# A nanobody against a STAS domain

The nanobody covers a patch of helices and loops on a STAS domain-containing protein from Amycolatopsis. On one side, acidic loop residues lie near a phenylalanine. On the other, a helix presents arginines alongside nonpolar side chains. All structures and effects on binding described here are computed predictions, not laboratory measurements.

Target sequence: MTTCSRPGEARTATAHDRLPSPRAPSDLRTEVRCKSADAIVVEVTGEIDGRTAPRLRATLAGHLRARPAVLRVDLGEVGFLGSAGLEVLLQAQRDAEAADVHLVVDPGRSHAAGRALRVLGDLGGPVF

Starting nanobody: EVQLVESGGGVVQPGGSLRLSCAASGFTFSDYDSYWYRQAAGIERELIASIDVRGGTWYADSVKGRFTISRDNSENTMYLQMNSLRAEDTGLYYCVKADDDPDSDPEFDFIKHWGQGTLVTVSS

The predicted pose of the binder on its target:
């Protein structure tokens, strides 16, 4: 579906934030960047739990169907990555192998993602 | 000081059941992701079950449908209920909690407790 032929532009948050939500929970956001014609980066922000994991699963499945040479999942801004997120990443690895896509999962500075990737490594999952 | 003590292992026939316990002290168990690992002789240890702070669970394919991880907050204890045991389930079982100290150096091992473990032997 989506073909990356050119890097997209960054979106900048601006102006006054009028949301009065000291208890607003982190949600899941994804941003897609084209690093090159054949390399896609999915930047993930927020929390990956049973509520949000299906959206991440759908996003990754969509990009894997496009069969880029490389799909990078940047988890640097992830604040929670639970068991449902682990399953999404394991399935993404299996799907990438079947599609000859090189999947890279990058924990960045996220402690939650780093812990999850250590668990993935114990299961023979993606190399980081 | 954090301690995790495994118990409940023993000898059981194939098809039997065991319930392993992991008693925690020095922290509140439900505040951390927690795991069960096992190690058979001559084999690398295997992550078999996890439970996250929100109650989400994950199981390795080798045990899915037969093992159930749970927590009892009133006893500060994690459990592994093992049903329909097979000879290949024989091994030393360990419980682990995630280390969520973000100030640890980059090389910290989030798996801190590999004490004695508890031995499960499934013999025909």

Numbering runs sequentially along each chain, without an antibody scheme. Target residues are identified as such, and all others belong to the binder.

## CDR3 and the target's arginine-bearing helix

Trial 1 makes the CDR3 mutations E107P and F110Y, and the variant is predicted to bind better than the start. E107 has no stable contact, whereas proline rests against target F128. F110 lies against target R115, R118 and V119, while tyrosine keeps the contact with target R118 and hydrogen-bonds to its backbone and to target D122. Either mutation could be responsible, and both pass into the current lead.

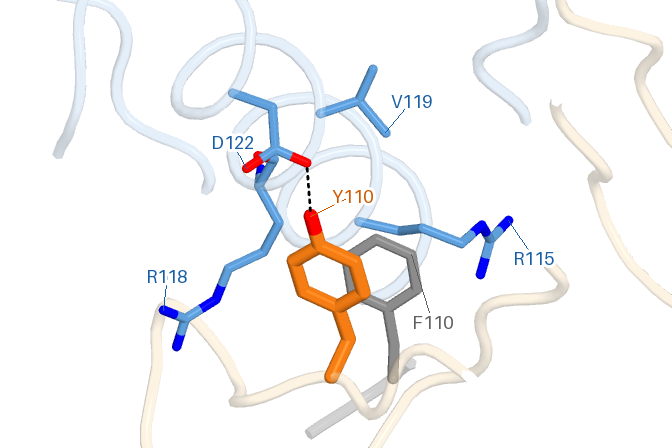
F110Y near target R115, R118, V119 and D122, with the old side chain gray, the new one orange and target residues blue. These views use one predicted model apiece and draw its polar contacts as dashes; the text follows the consensus of the predictions, so the two can differ.

Trial 2 applies Y110F, and predicted binding is about the same. Removing the hydroxyl trades the hydrogen bonds for the earlier packing on target R115, R118 and V119. This suggests that P107 accounts for the preceding gain. The current lead keeps Y110.

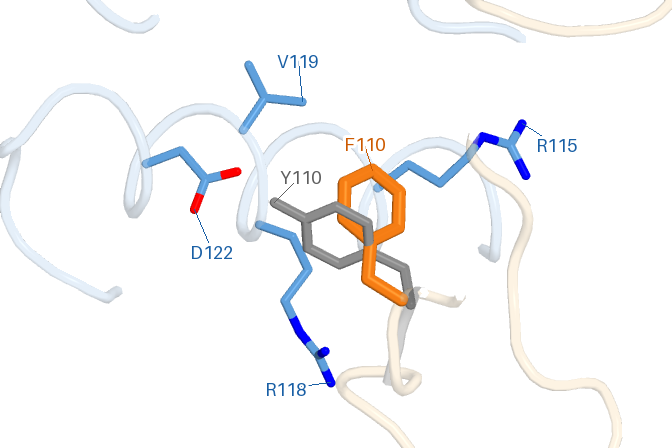
Y110F beside target R115, R118, V119 and D122.

## CDR2 and CDR3 across the patch

Trial 3 pairs R54S in CDR2 with F108D in CDR3, giving a far poorer predicted binder. In the current lead, R54 forms salt bridges with target E47 and D49 and leans on target F80. F108 contacts target S110 and H111, and its backbone hydrogen-bonds to target R118. The variant cannot be placed reliably, so lost charge pairing and lost aromatic packing are only plausible explanations.

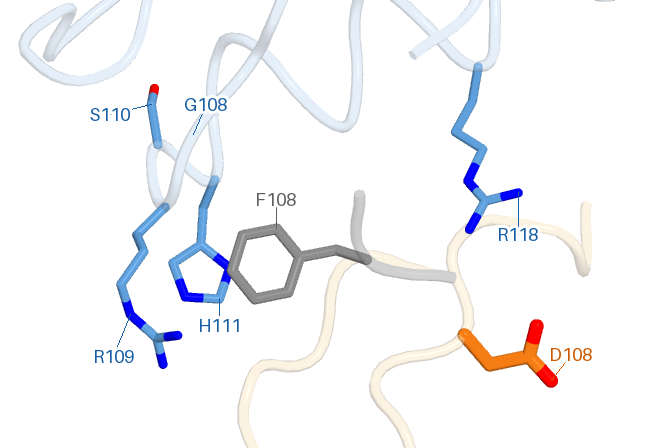
F108D overlaid on the earlier pose, near target S110, H111 and R118.

Trial 4 combines D52Y in CDR2 with D100G and P106L in CDR3, and the modelled interface deteriorates sharply. D52 sits against target F80 and G82 and hydrogen-bonds to the backbone of target S83. D100 contacts target H111 and pairs with target R115, while P106 only grazes the target. No dependable pose emerges. Crowding by tyrosine or loss of the salt bridge could contribute.

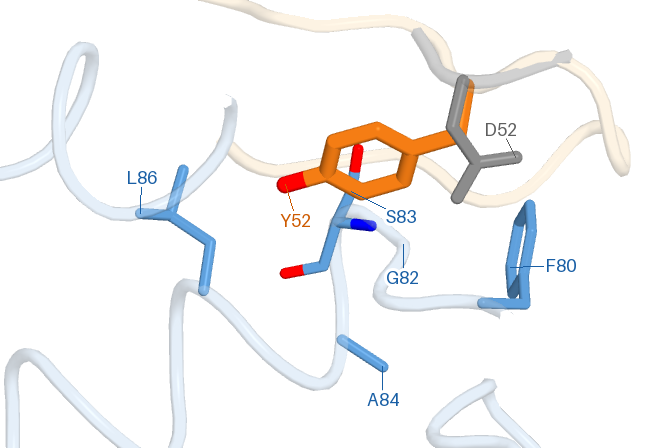
D52Y overlaid on the earlier pose, near target F80, G82 and S83.

Trial 5 introduces Y110L, which is predicted to bind far better. Leucine gives up the hydrogen bonds to target R118 and D122 and settles against target V119 and L123, plausibly a good match for its branched, nonpolar side chain. The binder also shifts: Y35 moves from target V119 to L123, and framework Y37 switches its hydrogen bond from target D122 to the backbone of target L123. The benefit may depend on this arrangement. L110 joins the current lead.

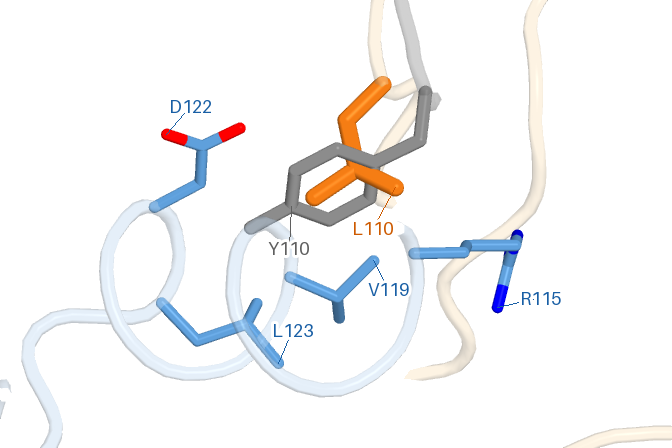
Y110L near target V119, D122 and L123, with the old binder overlaid on the new pose.

Trial 6 brings together D33W in CDR1 with D52R and R54W in CDR2, and predicted binding is far worse. D33 only brushes target R115, but D52 holds the backbone of target S83, and R54 pairs with target E47 and D49. Arginine cannot accept a hydrogen bond as aspartate does, and tryptophan cannot form salt bridges. Both losses may matter, although the variant has no trustworthy pose.

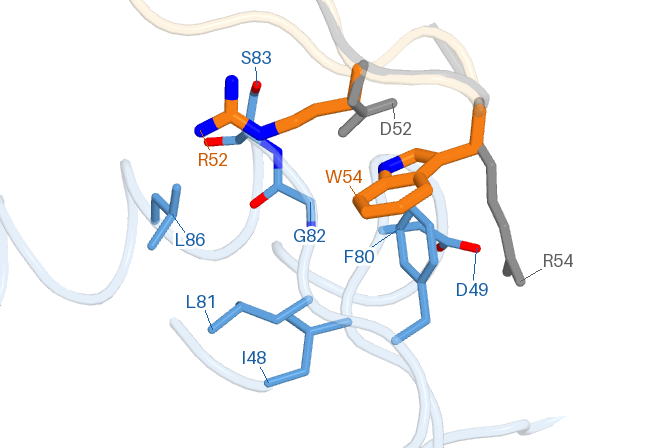
R54W and D52R overlaid on the earlier pose, near target D49, F80 and S83.

## The CDRs around the target's helical face

Trial 7 makes W58L in CDR2 and P106D in CDR3, leaving predicted binding roughly unchanged. W58 spans target S83, E87, L90 and P126 and hydrogen-bonds to that glutamate. The smaller leucine meets target S83 and L123, while D106 just reaches target R118. In the shifted pose, D33 gains a salt bridge to target R115 and S50 loses its hydrogen bond to target S83. The current lead stands.

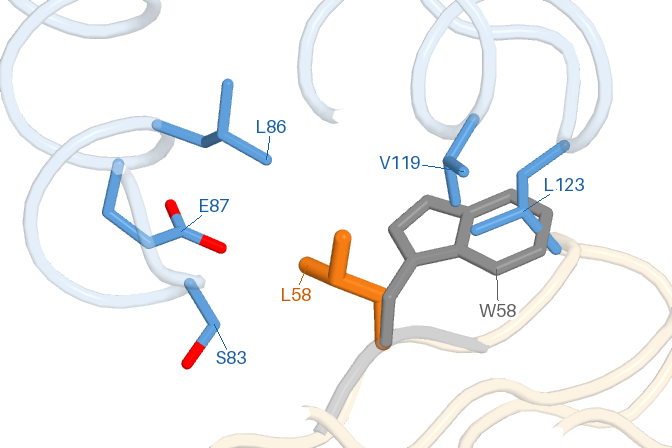
W58L near target S83, E87 and L123, with the old binder overlaid on the new pose.

Trial 8 tests P106D alone, and the result is a much poorer predicted binder. Proline has no lasting contact here, whereas aspartate forms a salt bridge with target R118, as does D109. Meanwhile, Y35 loses its packing on target L123. These contacts do not readily explain so large a drop, but they show that added salt bridges need not improve a design.

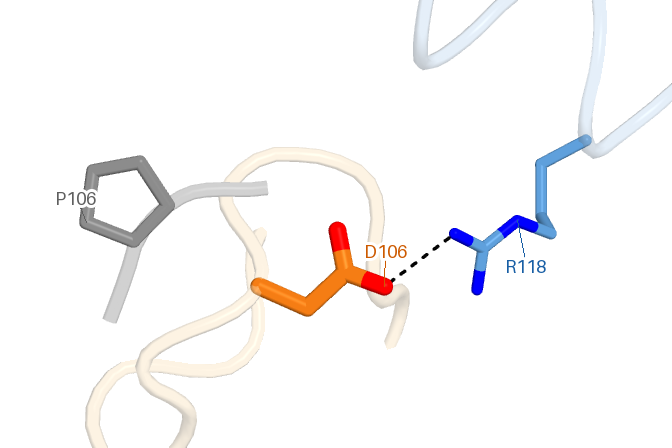
P106D near target R118, with the old binder overlaid on the new pose.

Trial 9 couples P106D with L110F, and the modelled interface deteriorates greatly. D106 only skims target H111. Position 110 leaves target V119 and L123 for target R115 and R118, and the shift separates Y35 and Y37 from target L123. Since P106D alone is already costly, phenylalanine cannot be singled out for blame.

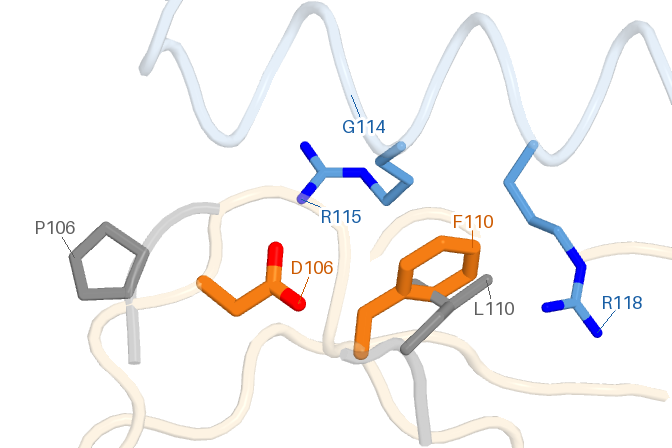
L110F and P106D near target G114, R115 and R118, with the old binder overlaid on the new pose.

Trial 10 places Y35R in CDR1, and the variant is predicted to bind far worse. Tyrosine lies against target L123, whereas the arginine variant finds no reliable pose. A charged group is probably ill suited to this nonpolar spot.

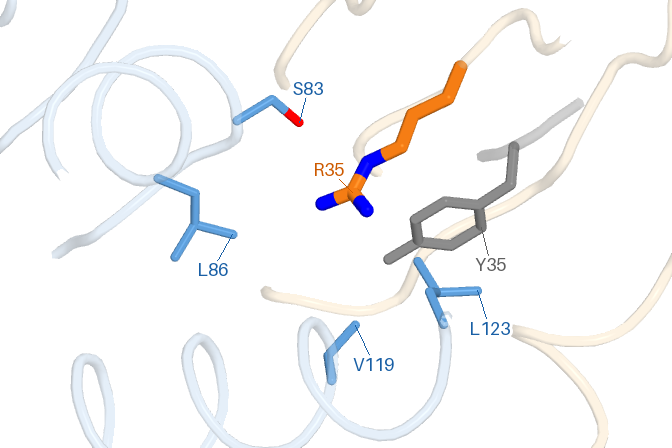
Y35R among target S83, L86, V119 and L123.

Trial 11 joins G56E in CDR2 with D100K in CDR3, producing a far poorer predicted binder. G56 scarcely meets the target. In a shifted pose, glutamate contacts target D49 and makes hydrogen bonds with target G50 and S83. Lysine loses the salt bridges from D100 to target R115 and R118 and finds no steady partner. Each mutation may bring like charges together, but their effects cannot be separated.

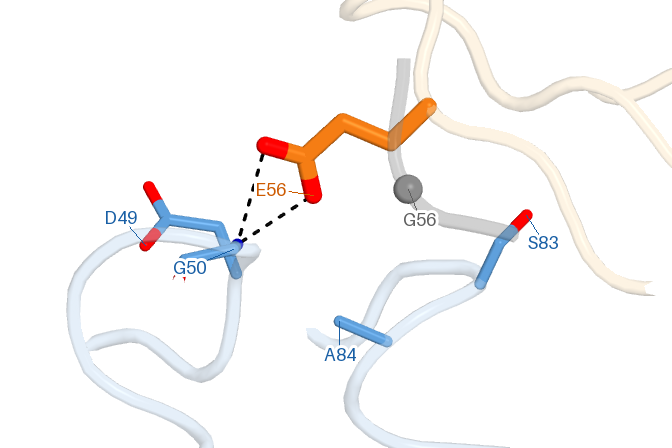
G56E beside target D49, G50, S83 and A84.

Trial 12 tests W58L alone, and predicted binding holds about level. Leucine again exchanges the broad contacts of tryptophan for target S83 and L123. The binder shifts, pairing D33 with target R115 while Y37 and S50 lose hydrogen bonds. Gains and losses appear to balance, and the current lead keeps W58.

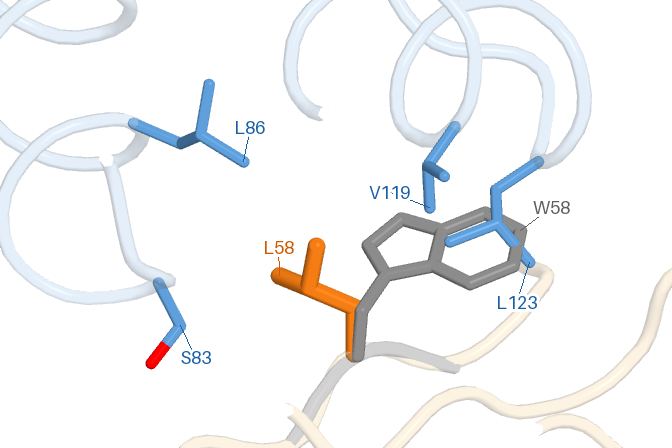
W58L near target S83, V119 and L123, with the old binder overlaid on the new pose.

Trial 13 combines W58L, P106D and L110F, and the modelled interface improves. L58 rests on target S83 and L123, D106 grazes target H111, and position 110 trades target L123 for R115 while retaining target V119. The shifted pose brings Y35 and framework L47 onto target V119 and pairs D33 with target R115. All three mutations enter the current lead.

This variant differs from trial 9 only by W58L, and from trial 7 only by L110F, so the value of these mutations depends on their company. Perhaps L58 covers target L123 and frees position 110 to pack elsewhere on the helix.

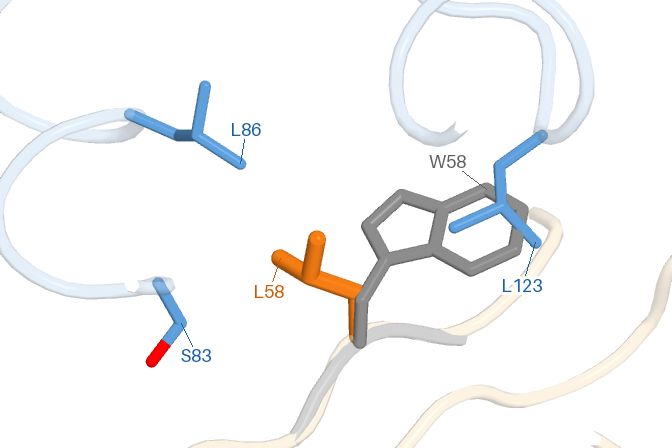
W58L near target S83, L86 and L123, with the old binder overlaid on the new pose.

## The aromatic residues of CDR3 and their surroundings

Trial 14 makes S34T in CDR1 with A98Y and F110Y in CDR3, and the variant is predicted to bind worse. Position 34 has no stable contact either way, and position 98 merely swaps a glancing contact with target R115 for one with target V119. Y110 moves from target R115 and V119 to target R118 and hydrogen-bonds to target D122. D33 loses its salt bridge while D106 gains one, so the added bulk may be rearranging the loops.

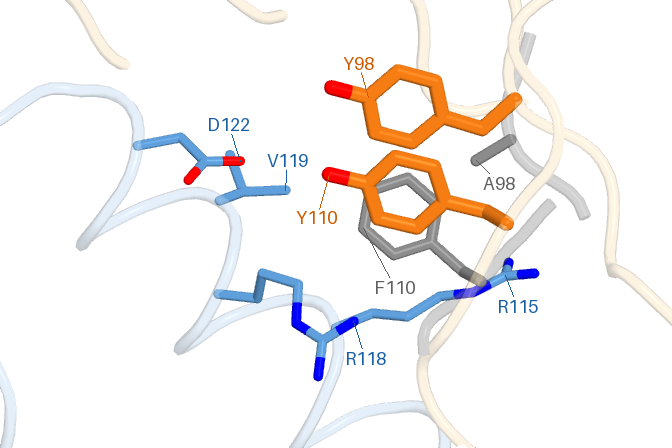
F110Y and A98Y beside target R115, R118, V119 and D122.

Trial 15 pairs R54Y with F108Y, giving a comparable predicted binder. Y54 replaces the salt bridges with a hydrogen bond to target E47 and packing on target D49, and it still meets target F80. Y108 keeps the contacts of phenylalanine with target P107, G114, L117 and R118. A positive charge at position 54 thus seems dispensable here. The current lead is unchanged.

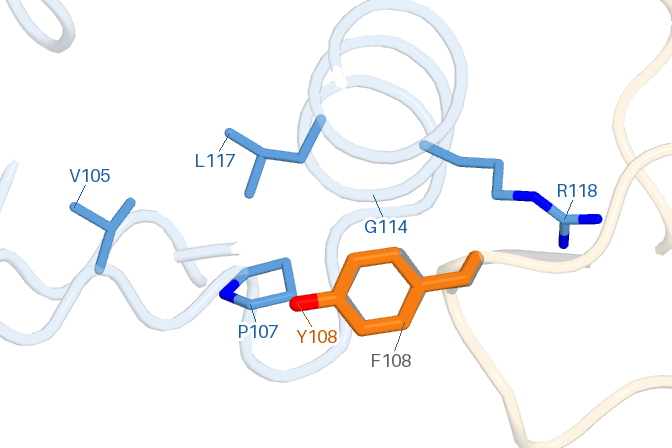
F108Y against target P107, G114, L117 and R118.

Trial 16 applies S34T and F110Y, and predicted binding is essentially unchanged. T34 again lacks a steady contact, while Y110 keeps target R115 but loses target V119. Comparison with trial 14 points to A98Y as the liability there, possibly because the ring needs too much room. Neither mutation is carried forward.

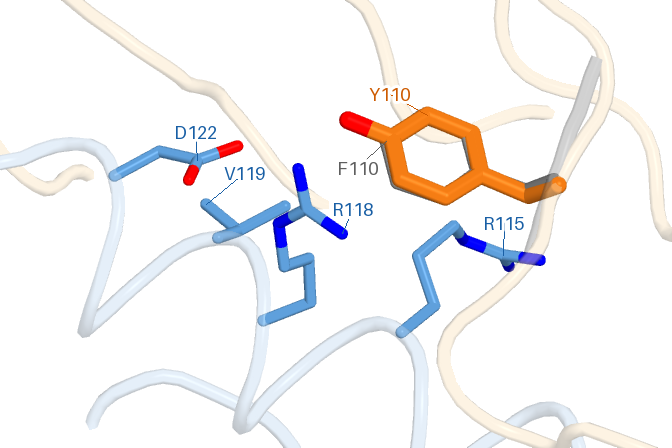
F110Y beside target R115, R118, V119 and D122.

Trial 17 introduces D52I, P107L and F108Q, and the modelled interface deteriorates severely. In the current lead, D52 bonds to the backbone of target S83. Binder P107 lies against target P107 and shares a backbone hydrogen bond with target R115, while F108 nestles between the target's loop and helix. The variant cannot be positioned with confidence. Losing the carboxylate, the rigid proline or the aromatic ring could each contribute.

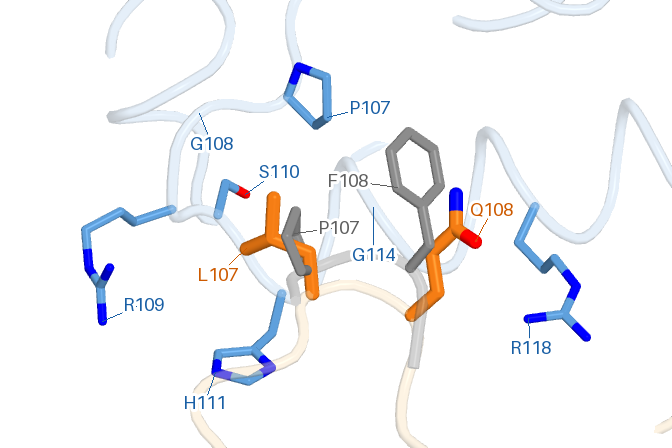
P107L and F108Q overlaid on the earlier pose, near target P107, H111, G114 and R118.

## The whole interface

The best design comes from trial 13. It differs from the start by W58L, P106D and E107P, and it is predicted to bind far better, with a confidently modelled interface.

Final nanobody: EVQLVESGGGVVQPGGSLRLSCAASGFTFSDYDSYWYRQAAGIERELIASIDVRGGTLYADSVKGRFTISRDNSENTMYLQMNSLRAEDTGLYYCVKADDDPDSDDPFDFIKHWGQGTLVTVSS

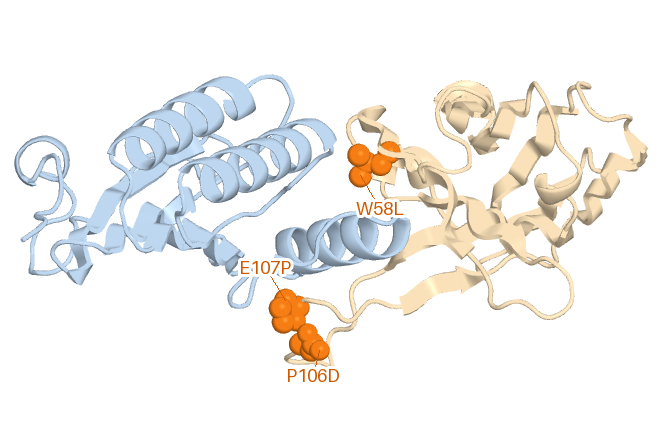
The final complex, with the target pale blue, the binder pale orange and side chains that differ from the start as orange spheres.

Around target F80, the predictions favor aspartate at position 52 to hold the backbone of target S83. Position 54 suits a large hydrogen-bond donor, arginine or tyrosine, facing target E47 and D49. Along the helix, they favor D33 and D100 beside target R115, proline at 107 and an aromatic ring at 108. Most of these preferences are inferred from mutations made in groups.

Target V119 and L123 call for nonpolar cover from Y35, L47 and positions 58 and 110. The last two are best chosen together: L110 does well with W58, and F110 with L58 when D106 is present. The predictions argue against arginine at 35, bulk at 98, P106D alongside W58 and, less certainly, like charges facing the target's acidic loop or arginines.